Designing a minibinder against a RelE/ParE family toxin

The target is a RelE/ParE family toxin from a type II toxin-antitoxin system of Flavobacterium sp.: MRKVNFSETAVKNLEDIKFYLISKWAERIYENFKNKLKENINLIATNPEAFPKSDKNIFKCVLIKQITIFYRFNSTEIQILSLFDTRQNPLKINKIK

The starting design is a helical minibinder of 63 residues: DKELERFMKKVAESQDKKKAKEGMAMLDRMRDEAYDAGDEEMFKFLNDLQFDFLMDTLHLLHQ

Predicted complex (target, then binder):
Amino acid sequence: MRKVNFSETAVKNLEDIKFYLISKWAERIYENFKNKLKENINLIATNPEAFPKSDKNIFKCVLIKQITIFYRFNSTEIQILSLFDTRQNPLKINKIK
Amino acid sequence: DKELERFMKKVAESQDKKKAKEGMAMLDRMRDEAYDAGDEEMFKFLNDLQFDFLMDTLHLLHQ
């Protein structure tokens, strides 16, 4: 199991997603999102090679249909680079690339 | 450890940006110590705890 860290971009993405889910849907929907995110982060931490590559040295884990986790890793740690939500802001994908 | 969990929850509830940054740094050091000690159970616990703390302090940490 590797150490998991979140980039500044990923933290900002999470805040935007939290705001979107609570404002458009409900706090319960945000709680379900947090639980599913935690499960997938733990899967990544256990076996980061199990998920598809998005680009050289960048991997992706689809959390739900509209939200994908982008990350990279080395022998000791995993860096969560961003979370992309096509429903909220497609322009954010340009920051990943 | 339940005591560490309660402490981190109190830090998050304080809504203090400086305390939140210090809390993340403390968890980072504790993960390194658990890794160096070979304590895999504590290492997994600290990863989960850091996630919970991060999600409670998003608005304090992203600037």

The site includes the target's first six residues, with a strand from K3 to F6, and two helical stretches, spanning E8 to K18 and Y30 to A45. The binder's second helix meets the strand, while its third runs across the site, covering nonpolar target residues such as F6, V11, L14 and L37. All structures here are computed, so every effect on binding is a prediction rather than a measurement. Each round tests one substitution on the working design, the best version so far.

What happens with N47F, in the binder's third helix? The variant is predicted to bind far more weakly and is set aside. N47 hydrogen bonds to the backbone of target R2 and V4, whereas with F47 the binder cannot be placed reliably. A phenyl ring has no way to make those bonds, so it probably leaves polar backbone groups unpartnered while adding bulk.

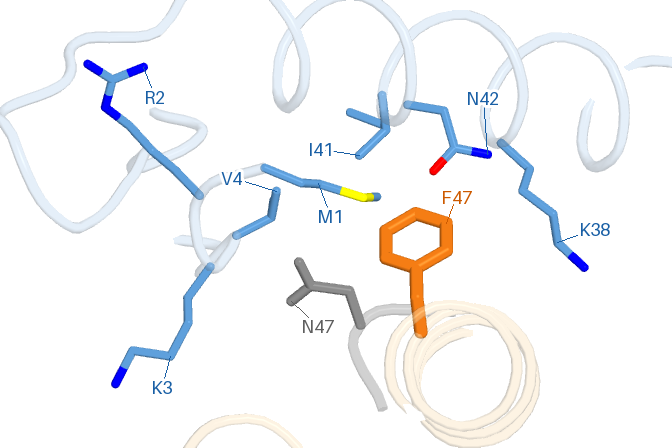
N47F, with the old side chain in gray, the new one in orange, and target residues including R2, K3 and V4 in blue. In every panel, a dashed line is a polar contact in that particular model; the description keeps to bonds found in a majority of the models.

How does M55K fare, two turns along the same helix? Predicted binding is much weaker, so methionine stays. M55 nestles among target L14, Y30, K34 and L37, and the lysine variant has no dependable bound arrangement. The likely trouble is a positive charge entering a largely greasy patch, next to a target lysine.

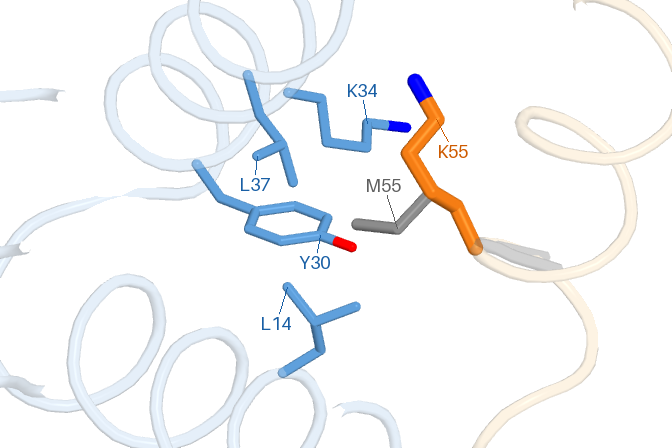
M55K, overlaid on the earlier design's pose, with target L14, Y30, K34 and L37.

What about H62N, near the end of that helix? This variant is predicted to bind more tightly and becomes the working design. Like histidine, N62 rests against target V11, K12 and E15 and hydrogen bonds to E15. It adds a hydrogen bond to the backbone of target V11, a residue that binder L54 now also touches. The smaller side chain may fit this surface better than a ring does, so the new bond need not be the cause.

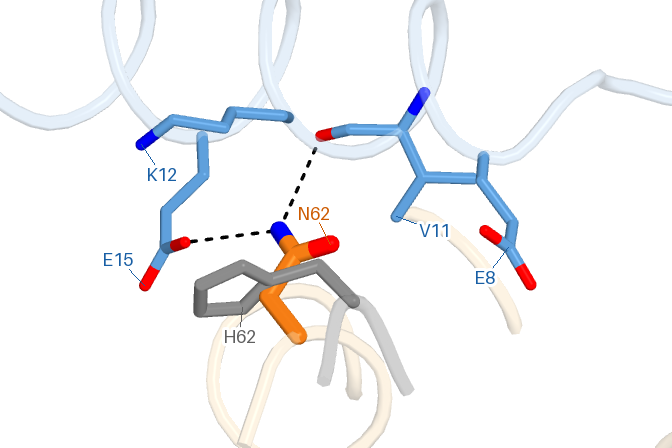
H62N beside target E8, V11, K12 and E15.

What does L58F do, one turn back? It makes predicted binding far weaker, and leucine is retained. L58 lies against target V11, L14, E15 and K18, and phenylalanine keeps all but L14. Binder N47 and N62 also lose their bonds to the backbone of target R2 and V11, respectively. New salt bridges, from binder D52 to target K34 and binder D56 to target K18, do not rescue it. The larger ring may seat poorly and shift the helix.

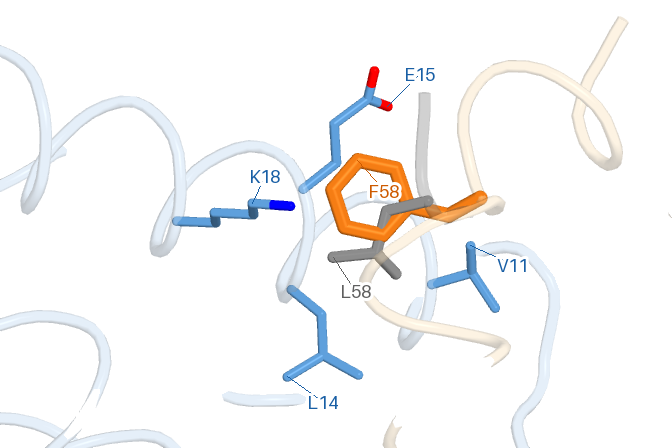
L58F with target V11, L14, E15 and K18.

And E3F, in the binder's first helix? Predicted binding is about the same, and the substitution is not kept. Neither glutamate nor phenylalanine holds a lasting contact with the target, though binder L58 loses touch with target K18. A nonpolar ring presumably offers little without a surface to cover.

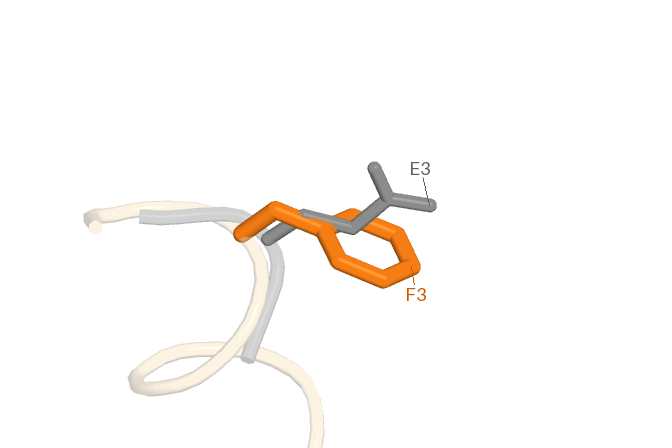
E3F on the binder, with no target residue near enough to draw.

What comes of reversing the neighboring binder charge with K2E? Modelled binding is essentially unchanged, so lysine remains. Neither side chain engages the target consistently, which suggests that this charge is too remote to matter much.

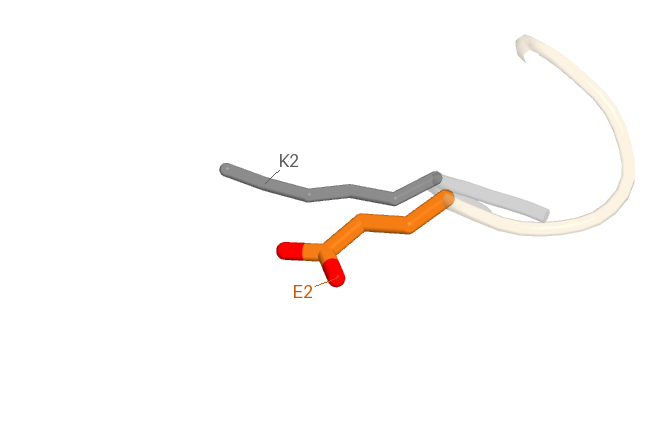
K2E on the binder, with no target residue within drawing range.

How does the first helix take V11I, at the binder's own position 11? The variant is expected to bind about as well as the working design, which keeps its valine. Isoleucine adds a carbon, but neither residue stays in contact with the target, so the extra nonpolar surface apparently adds nothing to the interface.

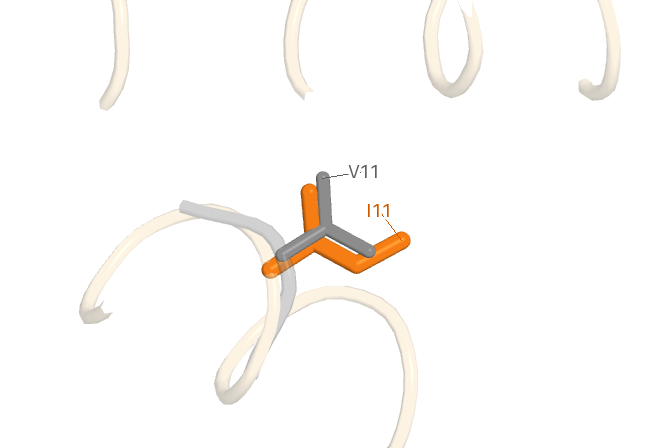
V11I on the binder, with no target residue close enough to show.

What follows from L61V, back in the third helix? The design is predicted to bind more weakly, and the substitution is dropped. Both side chains only graze target V11, but the adjacent binder N62 loses its bond to that residue's backbone and its packing against target E15. Valine branches close to the backbone and favors helices less than leucine, so it may unsettle the helix end.

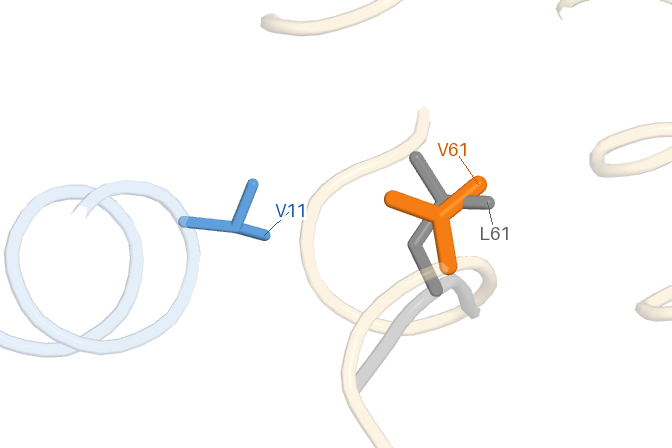
L61V next to target V11.

What if the third helix receives a proline, through L58P? Predicted binding holds roughly level, and leucine stays. P58 touches target L14, E15 and K18 but gives up V11. Among other shifts, binder L54 reaches target L14 and binder F51 reaches target I41, while binder D48 loses its hydrogen bond to target N42. Proline usually disrupts helices, but it may be tolerated here because it is compact, nonpolar and, unlike phenylalanine, still meets L14.

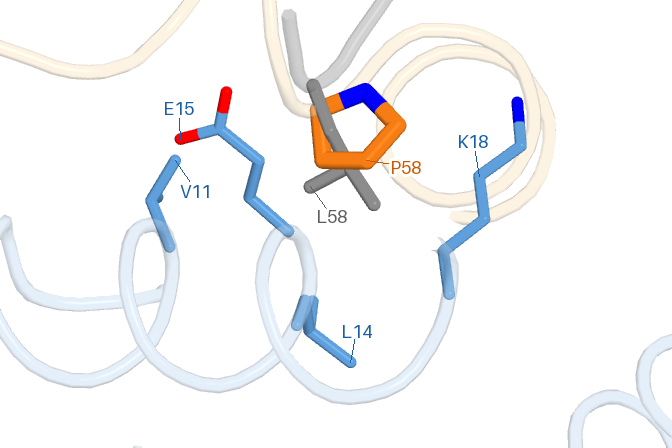
L58P with target V11, L14, E15 and K18.

How does the nonpolar substitution N62I turn out? There is little change in predicted binding, so asparagine is retained. I62 still lies against target V11, K12 and E15 but forfeits the hydrogen bonds, and binder L54 parts from target V11. Those bonds therefore look dispensable, perhaps offset by nonpolar packing. What asparagine and isoleucine share may be an easier fit than the histidine ring.

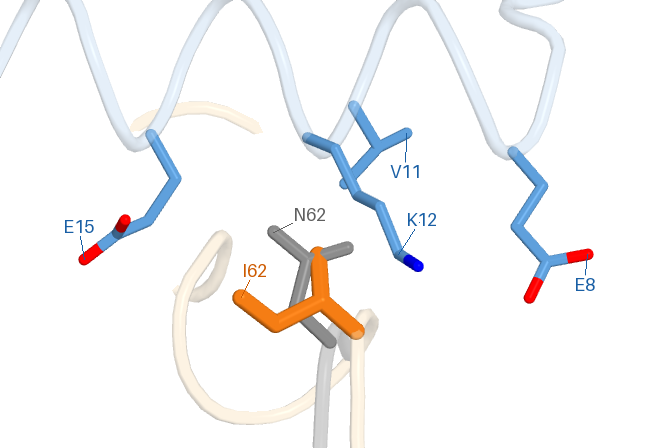
N62I beside target E8, V11, K12 and E15.

Where does L58H lead? It is predicted to bind far more weakly and is discarded. Leucine's contacts with target V11, L14, E15 and K18 give way to a complex too uncertain to interpret. Taken with phenylalanine and proline, this suggests a spot that accepts modest aliphatic side chains but not aromatic rings, and histidine's polarity may add to the cost.

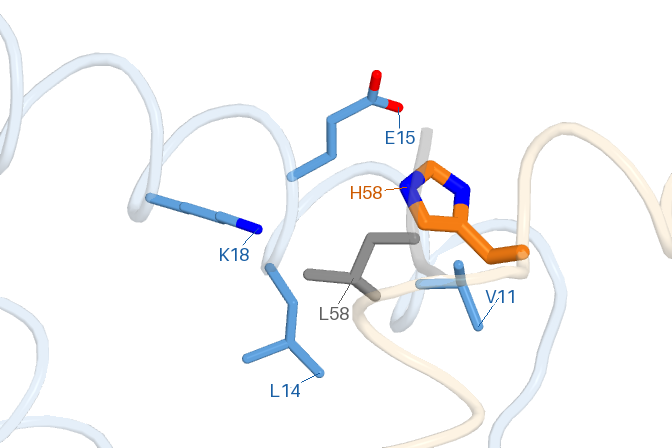
L58H with target V11, L14, E15 and K18.

What does lengthening a side chain by one carbon do, in N47Q? The variant is predicted to bind more tightly and becomes the working design. Going into this round, N47 bonds only to the backbone of target R2. Q47 bonds to the backbone of both R2 and V4 and leans on target K3 and V4. Nearby, target K3 gains contact with binder Y35, loses its salt bridge to binder D28 and is no longer close to the like charge of binder R31. Binder N62 also loses its bond to target V11. Glutamine probably helps by keeping the amide that phenylalanine lacked and extending its reach.

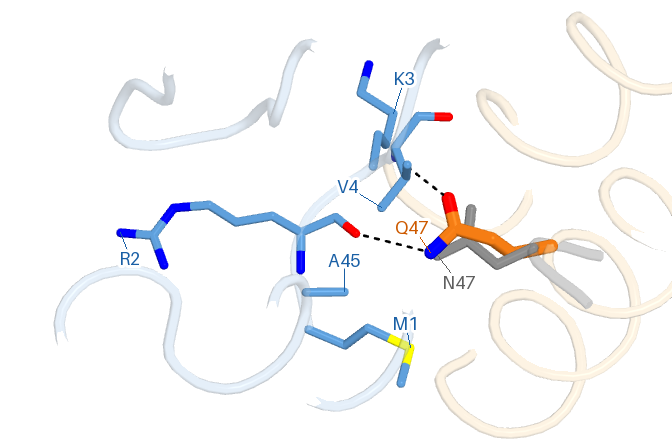
N47Q with target M1, R2, K3, V4 and A45.

What is the effect of H59K, farther along the third helix? Tighter binding is predicted, and the substitution joins the working design. Histidine and lysine both merely brush target E15. Elsewhere, binder N62 regains its bond to the backbone of target V11, but binder Y35 leaves target K3, binder M55 leaves target L37, and the charge of binder R31 is again near K3. Lysine might be attracted to E15 at a distance, though the contacts do not clearly explain the gain.

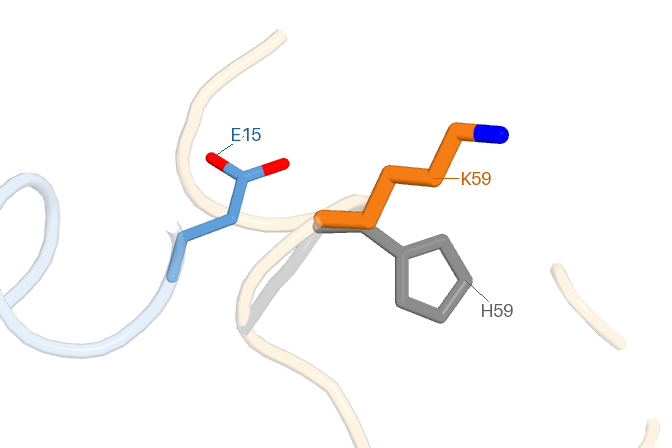
H59K near target E15.

What about D28E, in the binder's second helix? Expected binding scarcely moves, and aspartate stays. Either acid makes only glancing contact with target N5. Binder Y35 and M55 recover their contacts with target K3 and L37, respectively, without evident benefit. At this fringe of the interface, the acid's length seems to matter little.

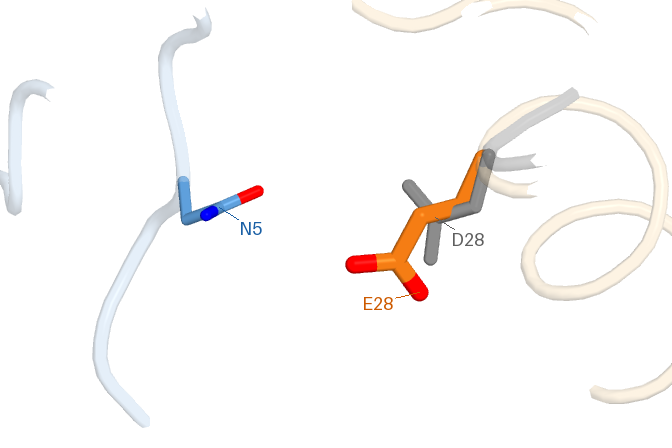
D28E near target N5.

How does the third helix respond to L54F? This variant is predicted to bind more weakly, so leucine remains. L54 covers target F6 and V11, and phenylalanine reaches L14 as well. Binder M55 regains target L37, while binder N62 loses its bond to the backbone of target V11. Touching more residues does not ensure a better fit, and the ring may crowd a space that leucine already fills.

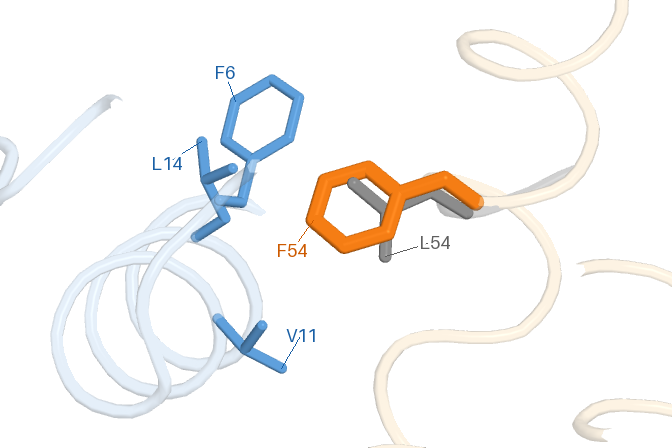
L54F with target F6, V11 and L14.

And what does R31L do in the second helix? Predicted binding becomes far weaker, and arginine is kept. Despite sitting near the positive charge of target K3, R31 rests against that residue and hydrogen bonds to target N5 and the backbone of V4. Leucine keeps only the contact with K3, and binder Q47 also loses its hold on V4. A restored salt bridge from binder D28 to K3 does not make up the difference. The hydrogen bonds along the strand appear to outweigh any charge repulsion.

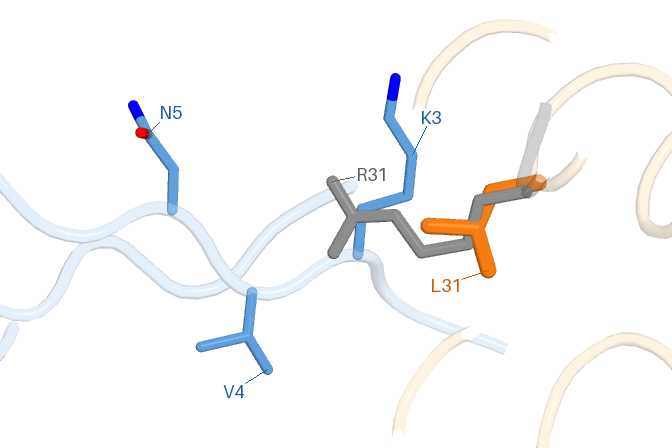
R31L with target K3, V4 and N5.

The best design overall carries N47Q, H59K and H62N, and is predicted to bind far more tightly than the start: DKELERFMKKVAESQDKKKAKEGMAMLDRMRDEAYDAGDEEMFKFLQDLQFDFLMDTLKLLNQ

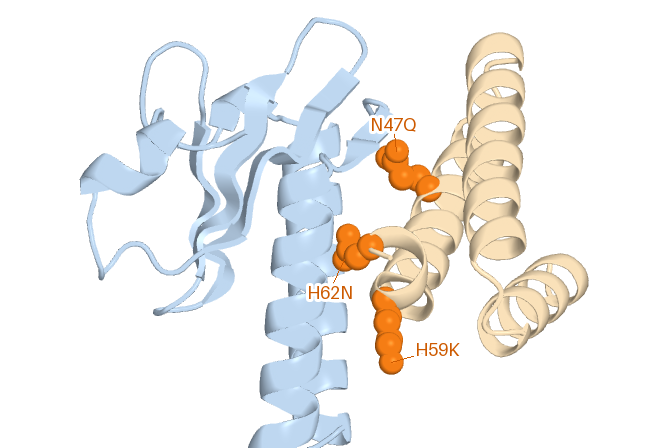
The whole final complex, with the target in pale blue, the binder in pale orange, and the side chains changed by N47Q, H59K and H62N as orange spheres.

What, then, does this target want from a binder? Along its strand, the predictions favor long polar side chains that reach the backbone: arginine at binder position 31 and glutamine at 47. Over its nonpolar patch, the favored design places F51, L54, M55 and L58. Binder F43 covers the target's first residues, and binder D32 and D52 pair with target K3 and K38, although these positions, like 51, go untested. Toward the end of the third helix, the predictions prefer lysine to histidine at 59, leucine to valine at 61, and asparagine at 62, where isoleucine does about as well.

The predictions argue against replacing the hydrogen bonding groups at 31 or 47 with nonpolar ones, putting lysine at 55, or fitting aromatic rings into 54 or 58. The substitutions tried in the first helix, away from the target, make little predicted difference.